Designing a minibinder against an Mce-associated membrane protein

The binder covers a patch of the Mce-associated membrane protein from Pseudonocardia where a helical face meets neighbouring strands and loops. It is a minibinder of 63 residues. All structures and binding changes here come from computer prediction, and none has been measured in the lab.

Target sequence: MYADFFRVSQDANAAPTARDWTAELRQLARGQALDAAVLDVQNYASLSARVDGRLGQAPAVDPAVPATNDKVSVLDCLDATGVRVLTADGRQLGDQANQSPRYRYRAEVVRDGDRWWVERAIPAPEEPC

Starting binder: MTEREKKRLKEALEILSKKPILVKDAIKILKEKGFTDKEISIALEEYGKIHGNSSFYRLSGIV

Computed backbone of the complex, before any changes:
């Protein structure tokens, strides 16, 4: 569930207007994670922009947070090397020179009945890894 | 950061948290309220970190 959410979110940011990403994300996420992912896609679409490049991952169950029957915490290390925001004409938006290329990312995956949902997904770009 | 800078950041974040907002609209509102480009860029980055919106900190430099 977490991996699918991250992949679809990344696909959405790479091509924000290609399809109804809100509908696909709603199948994988709820709460803050859904709201944040949808707003991110809307931001890129509103600027006729997209994310070029793919974030590397190293996800694991967070050993510092005990899992329960209904909640698993994920600790990831994202690699943003070469990731850029580009306009439709290929011009780069923003300056990312001062951001850590690798940083922590934390998610909470919750169970509701027989289904699991990504409920929270918070990047920690100040936390290198 | 100085205490004055921390207070300005807190004020900017309070303004941005009133409702869901696009980055381009956030920039417009904060400029109308007299924030400098540097203050706005910092507020966008921090908003993105707090709320989990990577687009806010990736786009903070367009100010």

Binder residues 22 to 24 begin against target Q42, N43 and S46, while the binder's fourth helix, from S54 onward, reaches target D40, Y44, L93 and Y103. Each variant is compared with the parent sequence, meaning the best design so far. Substitutions always refer to the binder.

Q: What do G48→T, G52→F, L59→R and I62→N together do to binding?

A: Predicted binding becomes much weaker, with no reliable placement of the binder. Both glycines lie at the margin of target P123, while L59 and I62 rest on target L93. Crowding at the glycines or polar groups on that hydrophobic surface could each be responsible.

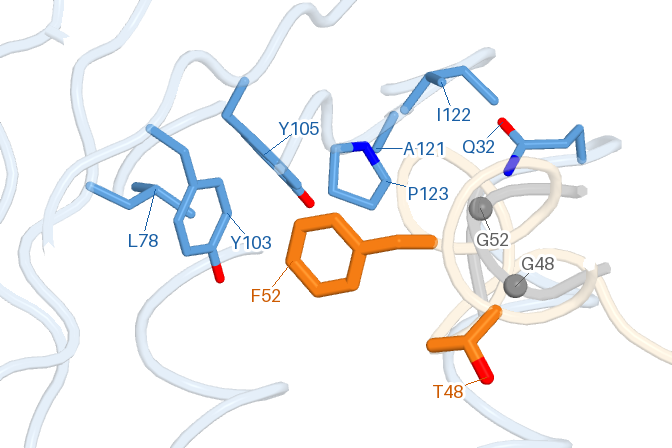
G52→F and G48→T overlaid on the earlier pose near target Q32, I122 and P123, with old side chains gray, new ones orange and target residues blue. The close-ups each come from a single predicted structure, whose polar contacts are dashed; the discussion ignores those that don't recur across predictions.

Q: With L22→K, K24→R, E46→P and S55→D, is this a stronger or weaker binder?

A: Much weaker, by prediction, and again the pose is uncertain. In the parent, binder S55 hydrogen-bonds to target D40 and N43, so aspartate would put like charges together. Proline may also disturb the third helix, and the effects cannot be separated.

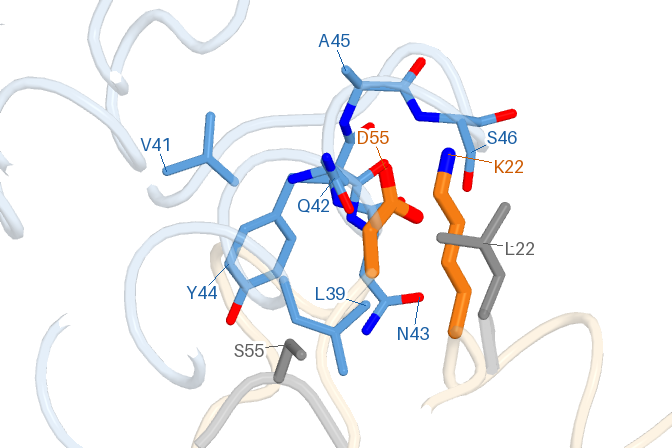
S55→D and L22→K overlaid on the earlier pose near target Q42, N43 and Y44.

Q: Does H51→L with S55→Y count as a gain-of-binding variant?

A: No, it loses heavily in the prediction and finds no dependable pose. Binder H51 bonds to target Q32 through its backbone, which leucine could also do. Fitting tyrosine into serine's place among target D40, N43 and Y44 seems harder, though neither substitution is tested alone.

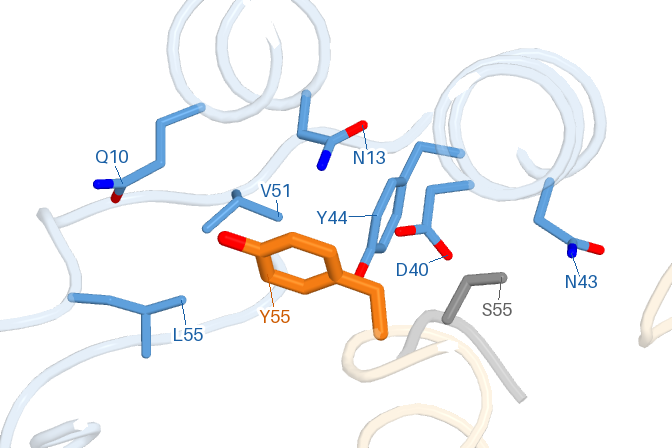
S55→Y with target D40, N43 and Y44.

Q: What consequence do V23→S and G61→Y have for binding?

A: Modelled binding weakens. Binder S23 keeps the backbone hydrogen bond to target N43 and adds another bond, but gives up valine's packing there. Binder Y61 only grazes the target loop around D95. The added bond may be a poor trade for nonpolar contact.

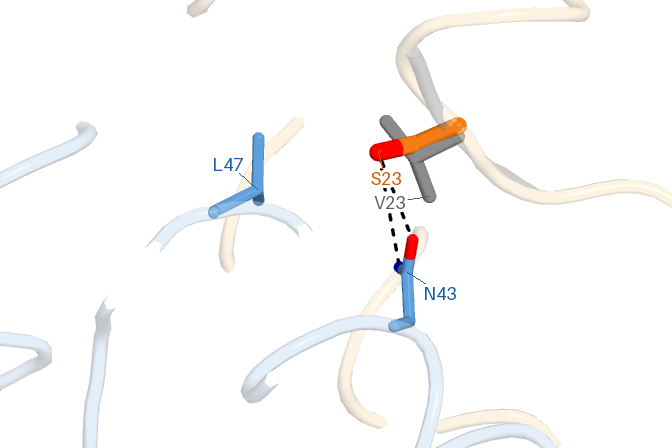
V23→S beside target N43 and L47.

Q: Would K24→L make a stronger or weaker binder?

A: Weaker, as computed. Lysine in the binder's second helix lies against target S46, whereas leucine meets target D40 and Y44 in a different pose. Lysine may help to favor the original arrangement.

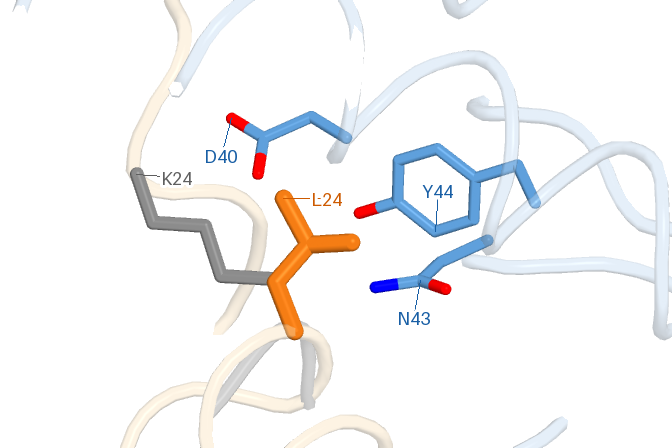
K24→L near target D40, N43 and Y44, with the old binder overlaid on the new pose.

Q: Should E45→L with S54→I be considered a gain-of-binding variant?

A: Yes, it gains predicted binding and becomes the parent sequence. At the start of the binder's fourth helix, position 54 trades hydrogen bonds to target D40 for packing against target Y103, P123 and P125. These rings plausibly suit a branched nonpolar side chain. Binder L45 merely brushes target N98, and binder R58 gains a hydrogen bond to target Y44. This variant alone cannot divide the credit.

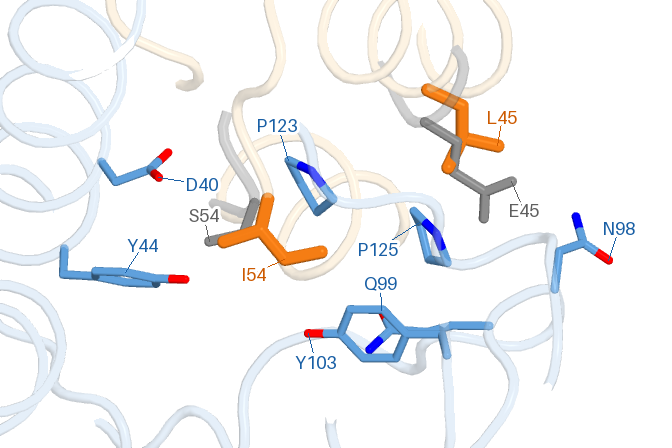
S54→I and E45→L among target D40, N98, Y103, P123 and P125.

Q: How does binding respond to N53→L and S55→W?

A: It is predicted to become far weaker. Both new side chains touch the target, but binder position 53 loses its hydrogen bonds to target A36 and D40, and position 55 loses those to target D40 and N43. Packing apparently cannot replace this polar network.

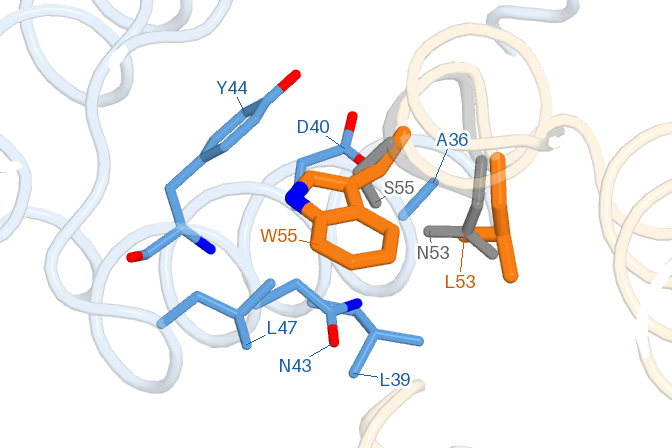
S55→W and N53→L against target A36, D40, N43 and Y44.

Q: Is the binder stronger or weaker with A12→L, V23→I, I54→L and G61→K?

A: Far weaker in the model. Binder I23 preserves valine's contacts, L12 lies away from the target, and K61 scarcely reaches target D95. Binder L54 keeps target Y103 and P123 but loses P125, and binder L59 leaves target L47. These modest shifts do not clearly explain so large a drop.

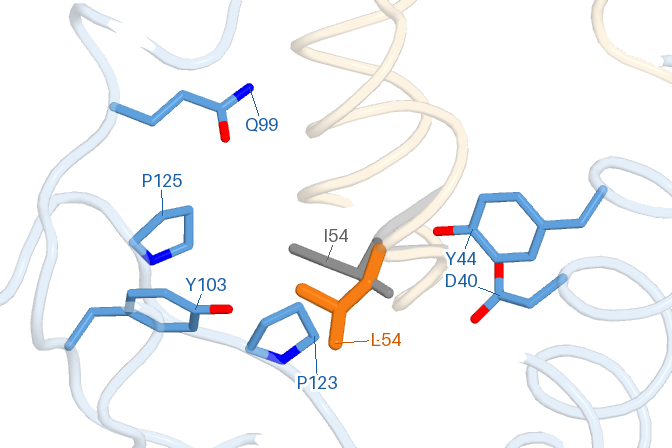
I54→L near target Y103, P123 and P125.

Q: Is R58→E with L59→A a gain-of-binding variant?

A: No, the computed loss is large. Glutamate still bonds to target Y44 but lacks arginine's contacts with target V85, Q96 and Y103. Alanine gives up leucine's packing on target Y44, L47 and L93. Both shorter side chains probably leave useful surface uncovered.

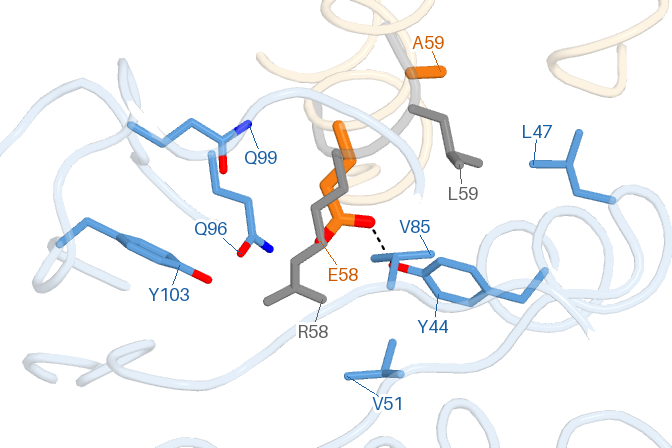
R58→E and L59→A with target Y44, L47, V85 and Y103.

Q: What effect do F56→I and R58→F have on binding?

A: Predicted binding falls. Binder I56 loses phenylalanine's contact with target L39. Binder F58 nestles against target L55, A80, V83 and V85, but cannot make arginine's hydrogen bonds to target Y44 and Y103. The new hydrophobic contact evidently does not offset the combined losses.

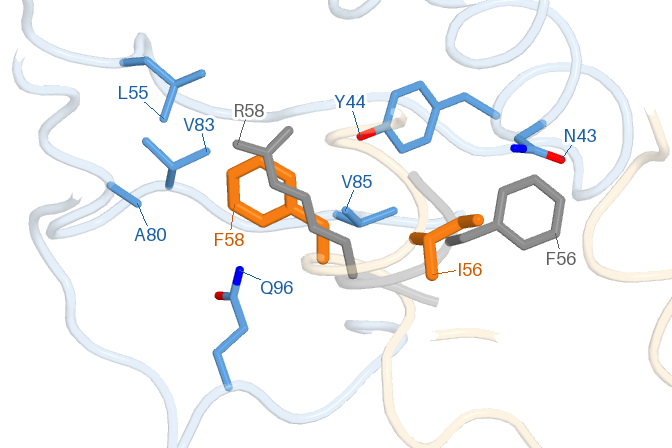
R58→F and F56→I with target Y44, L55, V83 and V85.

Q: Do E14→K, K18→P, I29→L and S41→K give a stronger or weaker binder?

A: Stronger, according to the prediction, and all four pass into the parent sequence. None of these positions makes lasting contact with the target before or after. Binder I62 gains packing on target L47, while binder R58 loses its bond to target Y44. The contacts offer no clear explanation, so the effect may be indirect.

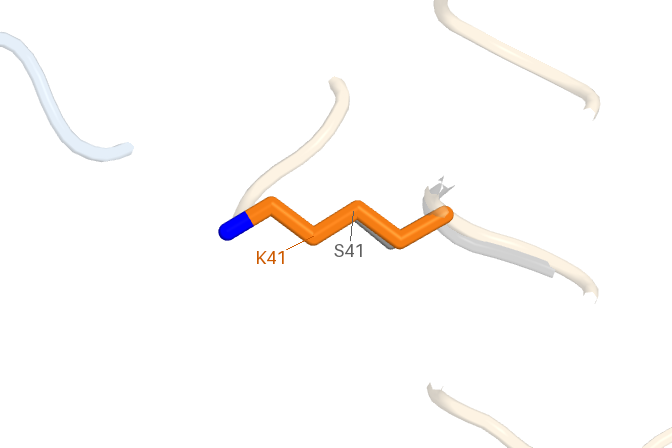
S41→K, with no target residue close enough to draw.

Q: Does I54→S qualify as a gain-of-binding variant?

A: No, it loses modelled binding. Serine restores the hydrogen bonds to target D40 but abandons isoleucine's packing on target Y103, P123 and P125. This lone reversal suggests that the packing is worth more, and that I54 contributed to the earlier gain.

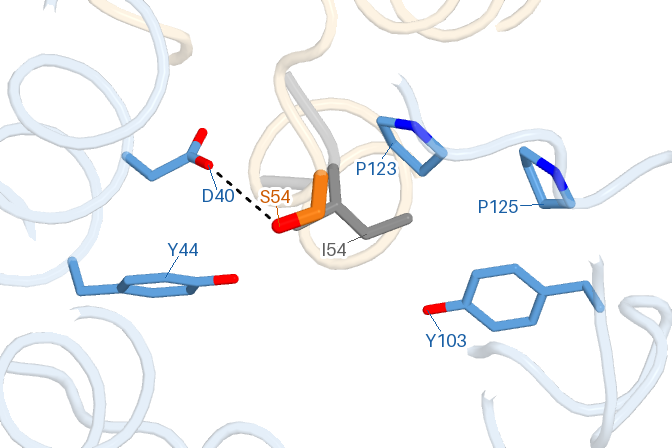
I54→S between target D40, Y103, P123 and P125.

Q: What happens to binding with L22→F, N53→L, S55→L and Y57→L?

A: It weakens sharply in the prediction, and the pose shifts. Binder positions 53 and 55 lose their hydrogen bonds to target D40, with the leucine at 55 moving toward target Y103 and P123. Binder F22 exchanges target N43 for S46, and L57 loses target P125. Removing the polar anchors may let the binder slide.

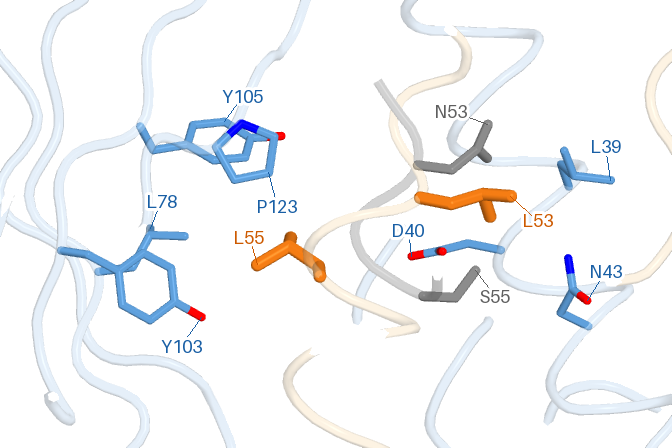
S55→L and N53→L near target L39, D40 and Y103, with the old binder overlaid on the new pose.

Q: Would you call the binder stronger or weaker after I54→A?

A: Weaker, by computation. Alanine makes a backbone hydrogen bond to target D40 but no longer packs against target Y103, P123 and P125. As with serine, the side chain seems too small to span this surface.

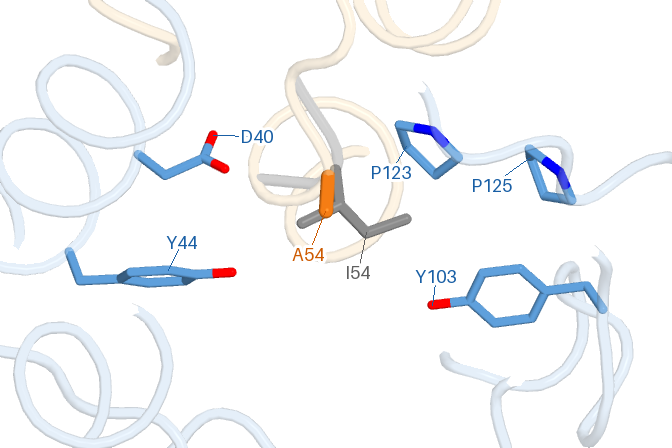
I54→A with target D40, Y103, P123 and P125.

Q: Should S60→A be considered a gain-of-binding variant?

A: Yes, predicted binding improves, and A60 joins the parent sequence. Neither side chain steadily touches the target. Nearby, binder R58 exchanges its hydrogen bond to target Y103 for one to Y44 and gains a backbone bond with target D95, while binder L45 packs against target N98. Alanine favors helices and may steady the fourth helix.

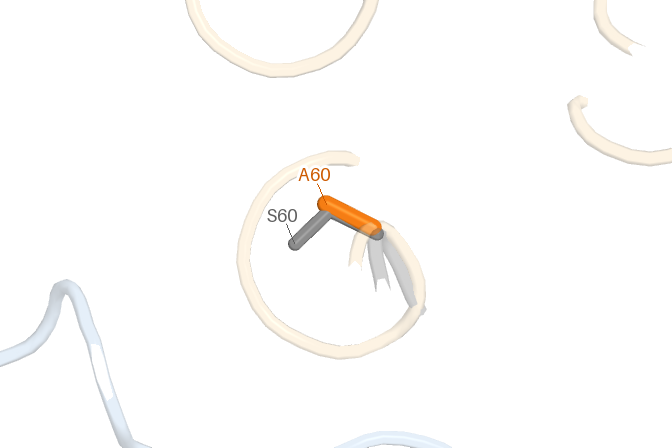
S60→A, with no target residue near enough to show.

Q: What consequence do G52→E and F56→L have for binding?

A: Computed binding becomes much weaker, although binder E52 forms a salt bridge with target R120 and L56 retains contact with target L39. Binder H51 loses its bond to target Q32, and N53 its packing on target A36. The loop may need glycine's small size or flexibility, but the substitution at 56 could also contribute.

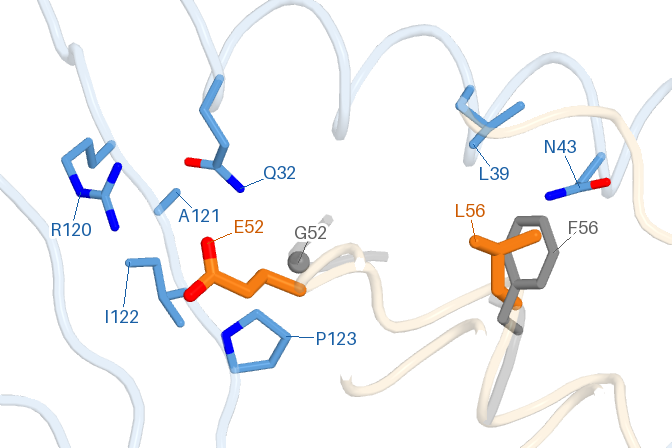
G52→E and F56→L near target Q32, L39, R120 and I122.

Q: Does S55→R yield a stronger or weaker binder?

A: A far weaker one, as modelled. Arginine forms a salt bridge with target D40 but loses serine's hydrogen bonds to target D40 and N43. Binder H51 and N53 also lose bonds to target Q32 and A36. Complementary charge seems unable to compensate for excess bulk.

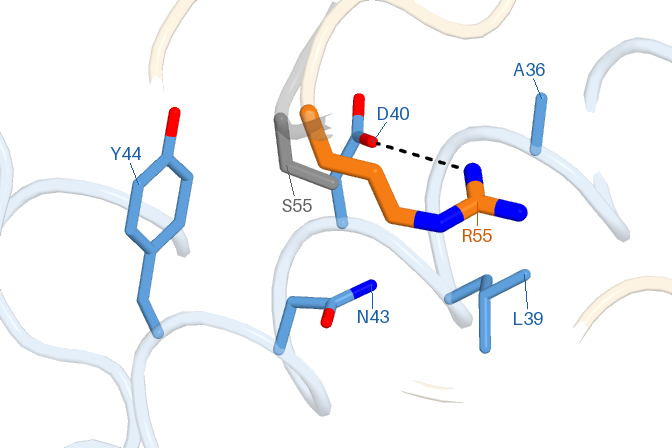
S55→R against target L39, D40 and N43.

Q: Is L22→M with I62→S a gain-of-binding variant?

A: No, it is expected to lose substantially. Binder M22 keeps target Q42 but exchanges N43 for S46, and binder K24 loses its hold on target S46. Binder S62 only skims target L93, where isoleucine packs. Either end of the interface could account for the loss.

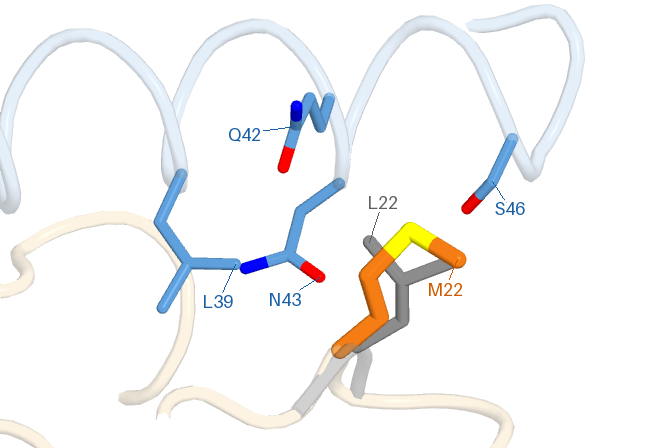
L22→M beside target Q42, N43 and S46.

Q: How does S55→H affect binding?

A: Predicted binding drops steeply. Histidine hydrogen-bonds to target N13 and Y44 instead of D40 and N43. Binder N53 also loses its bond to target D40, and I54 leaves target Y103. Polarity alone appears insufficient, since the larger ring unsettles its neighbours.

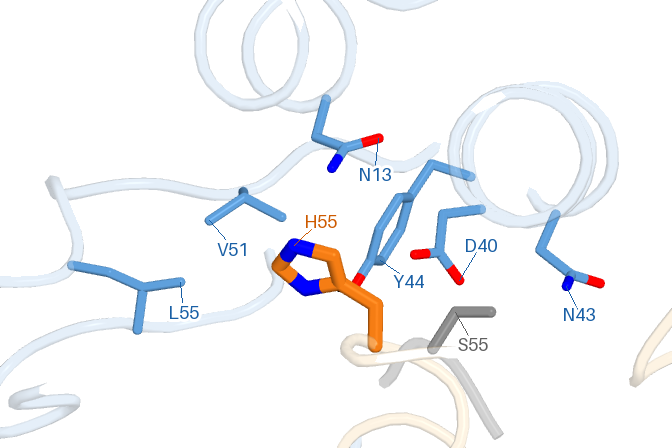
S55→H among target N13, D40, N43 and Y44.

The best design overall carries E14→K, K18→P, I29→L, S41→K, E45→L, S54→I and S60→A. Its predicted binding is far better than that of the starting binder, and its interface is modelled with confidence.

Final binder: MTEREKKRLKEALKILSPKPILVKDAIKLLKEKGFTDKEIKIALLEYGKIHGNISFYRLAGIV

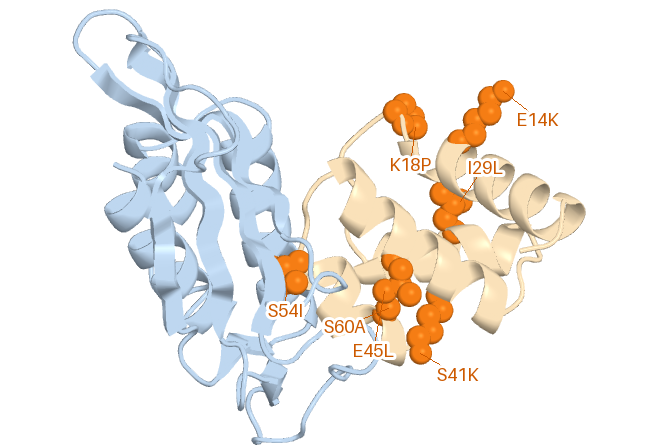
The final complex, with the target pale blue, the binder pale orange and side chains that differ from the start as orange spheres.

For this target, the predictions favor a compact polar centre flanked by hydrophobic packing. Binder S55 bonds to target D40 and N43, supported by binder N53 at target A36 and D40. Every replacement tried at 55 is larger and belongs to a much poorer variant, although only arginine and histidine are tested alone. Next door, position 54 prefers isoleucine to serine or alanine for covering target Y103, P123 and P125.

With less certainty, because they change only in combinations, the predictions favor binder L59 and I62 on the hydrophobic surface around target L93, F56 against target L39, R58 bonding to target Y44, and L22 and V23 against target N43. Lysine suits binder position 24 better than leucine, and alanine suits position 60 better than serine. The changes to avoid appear to be added bulk at binder positions 52 and 55, small or polar side chains at 54, 59 and 62, and new salt bridges that cost the surrounding hydrogen bonds.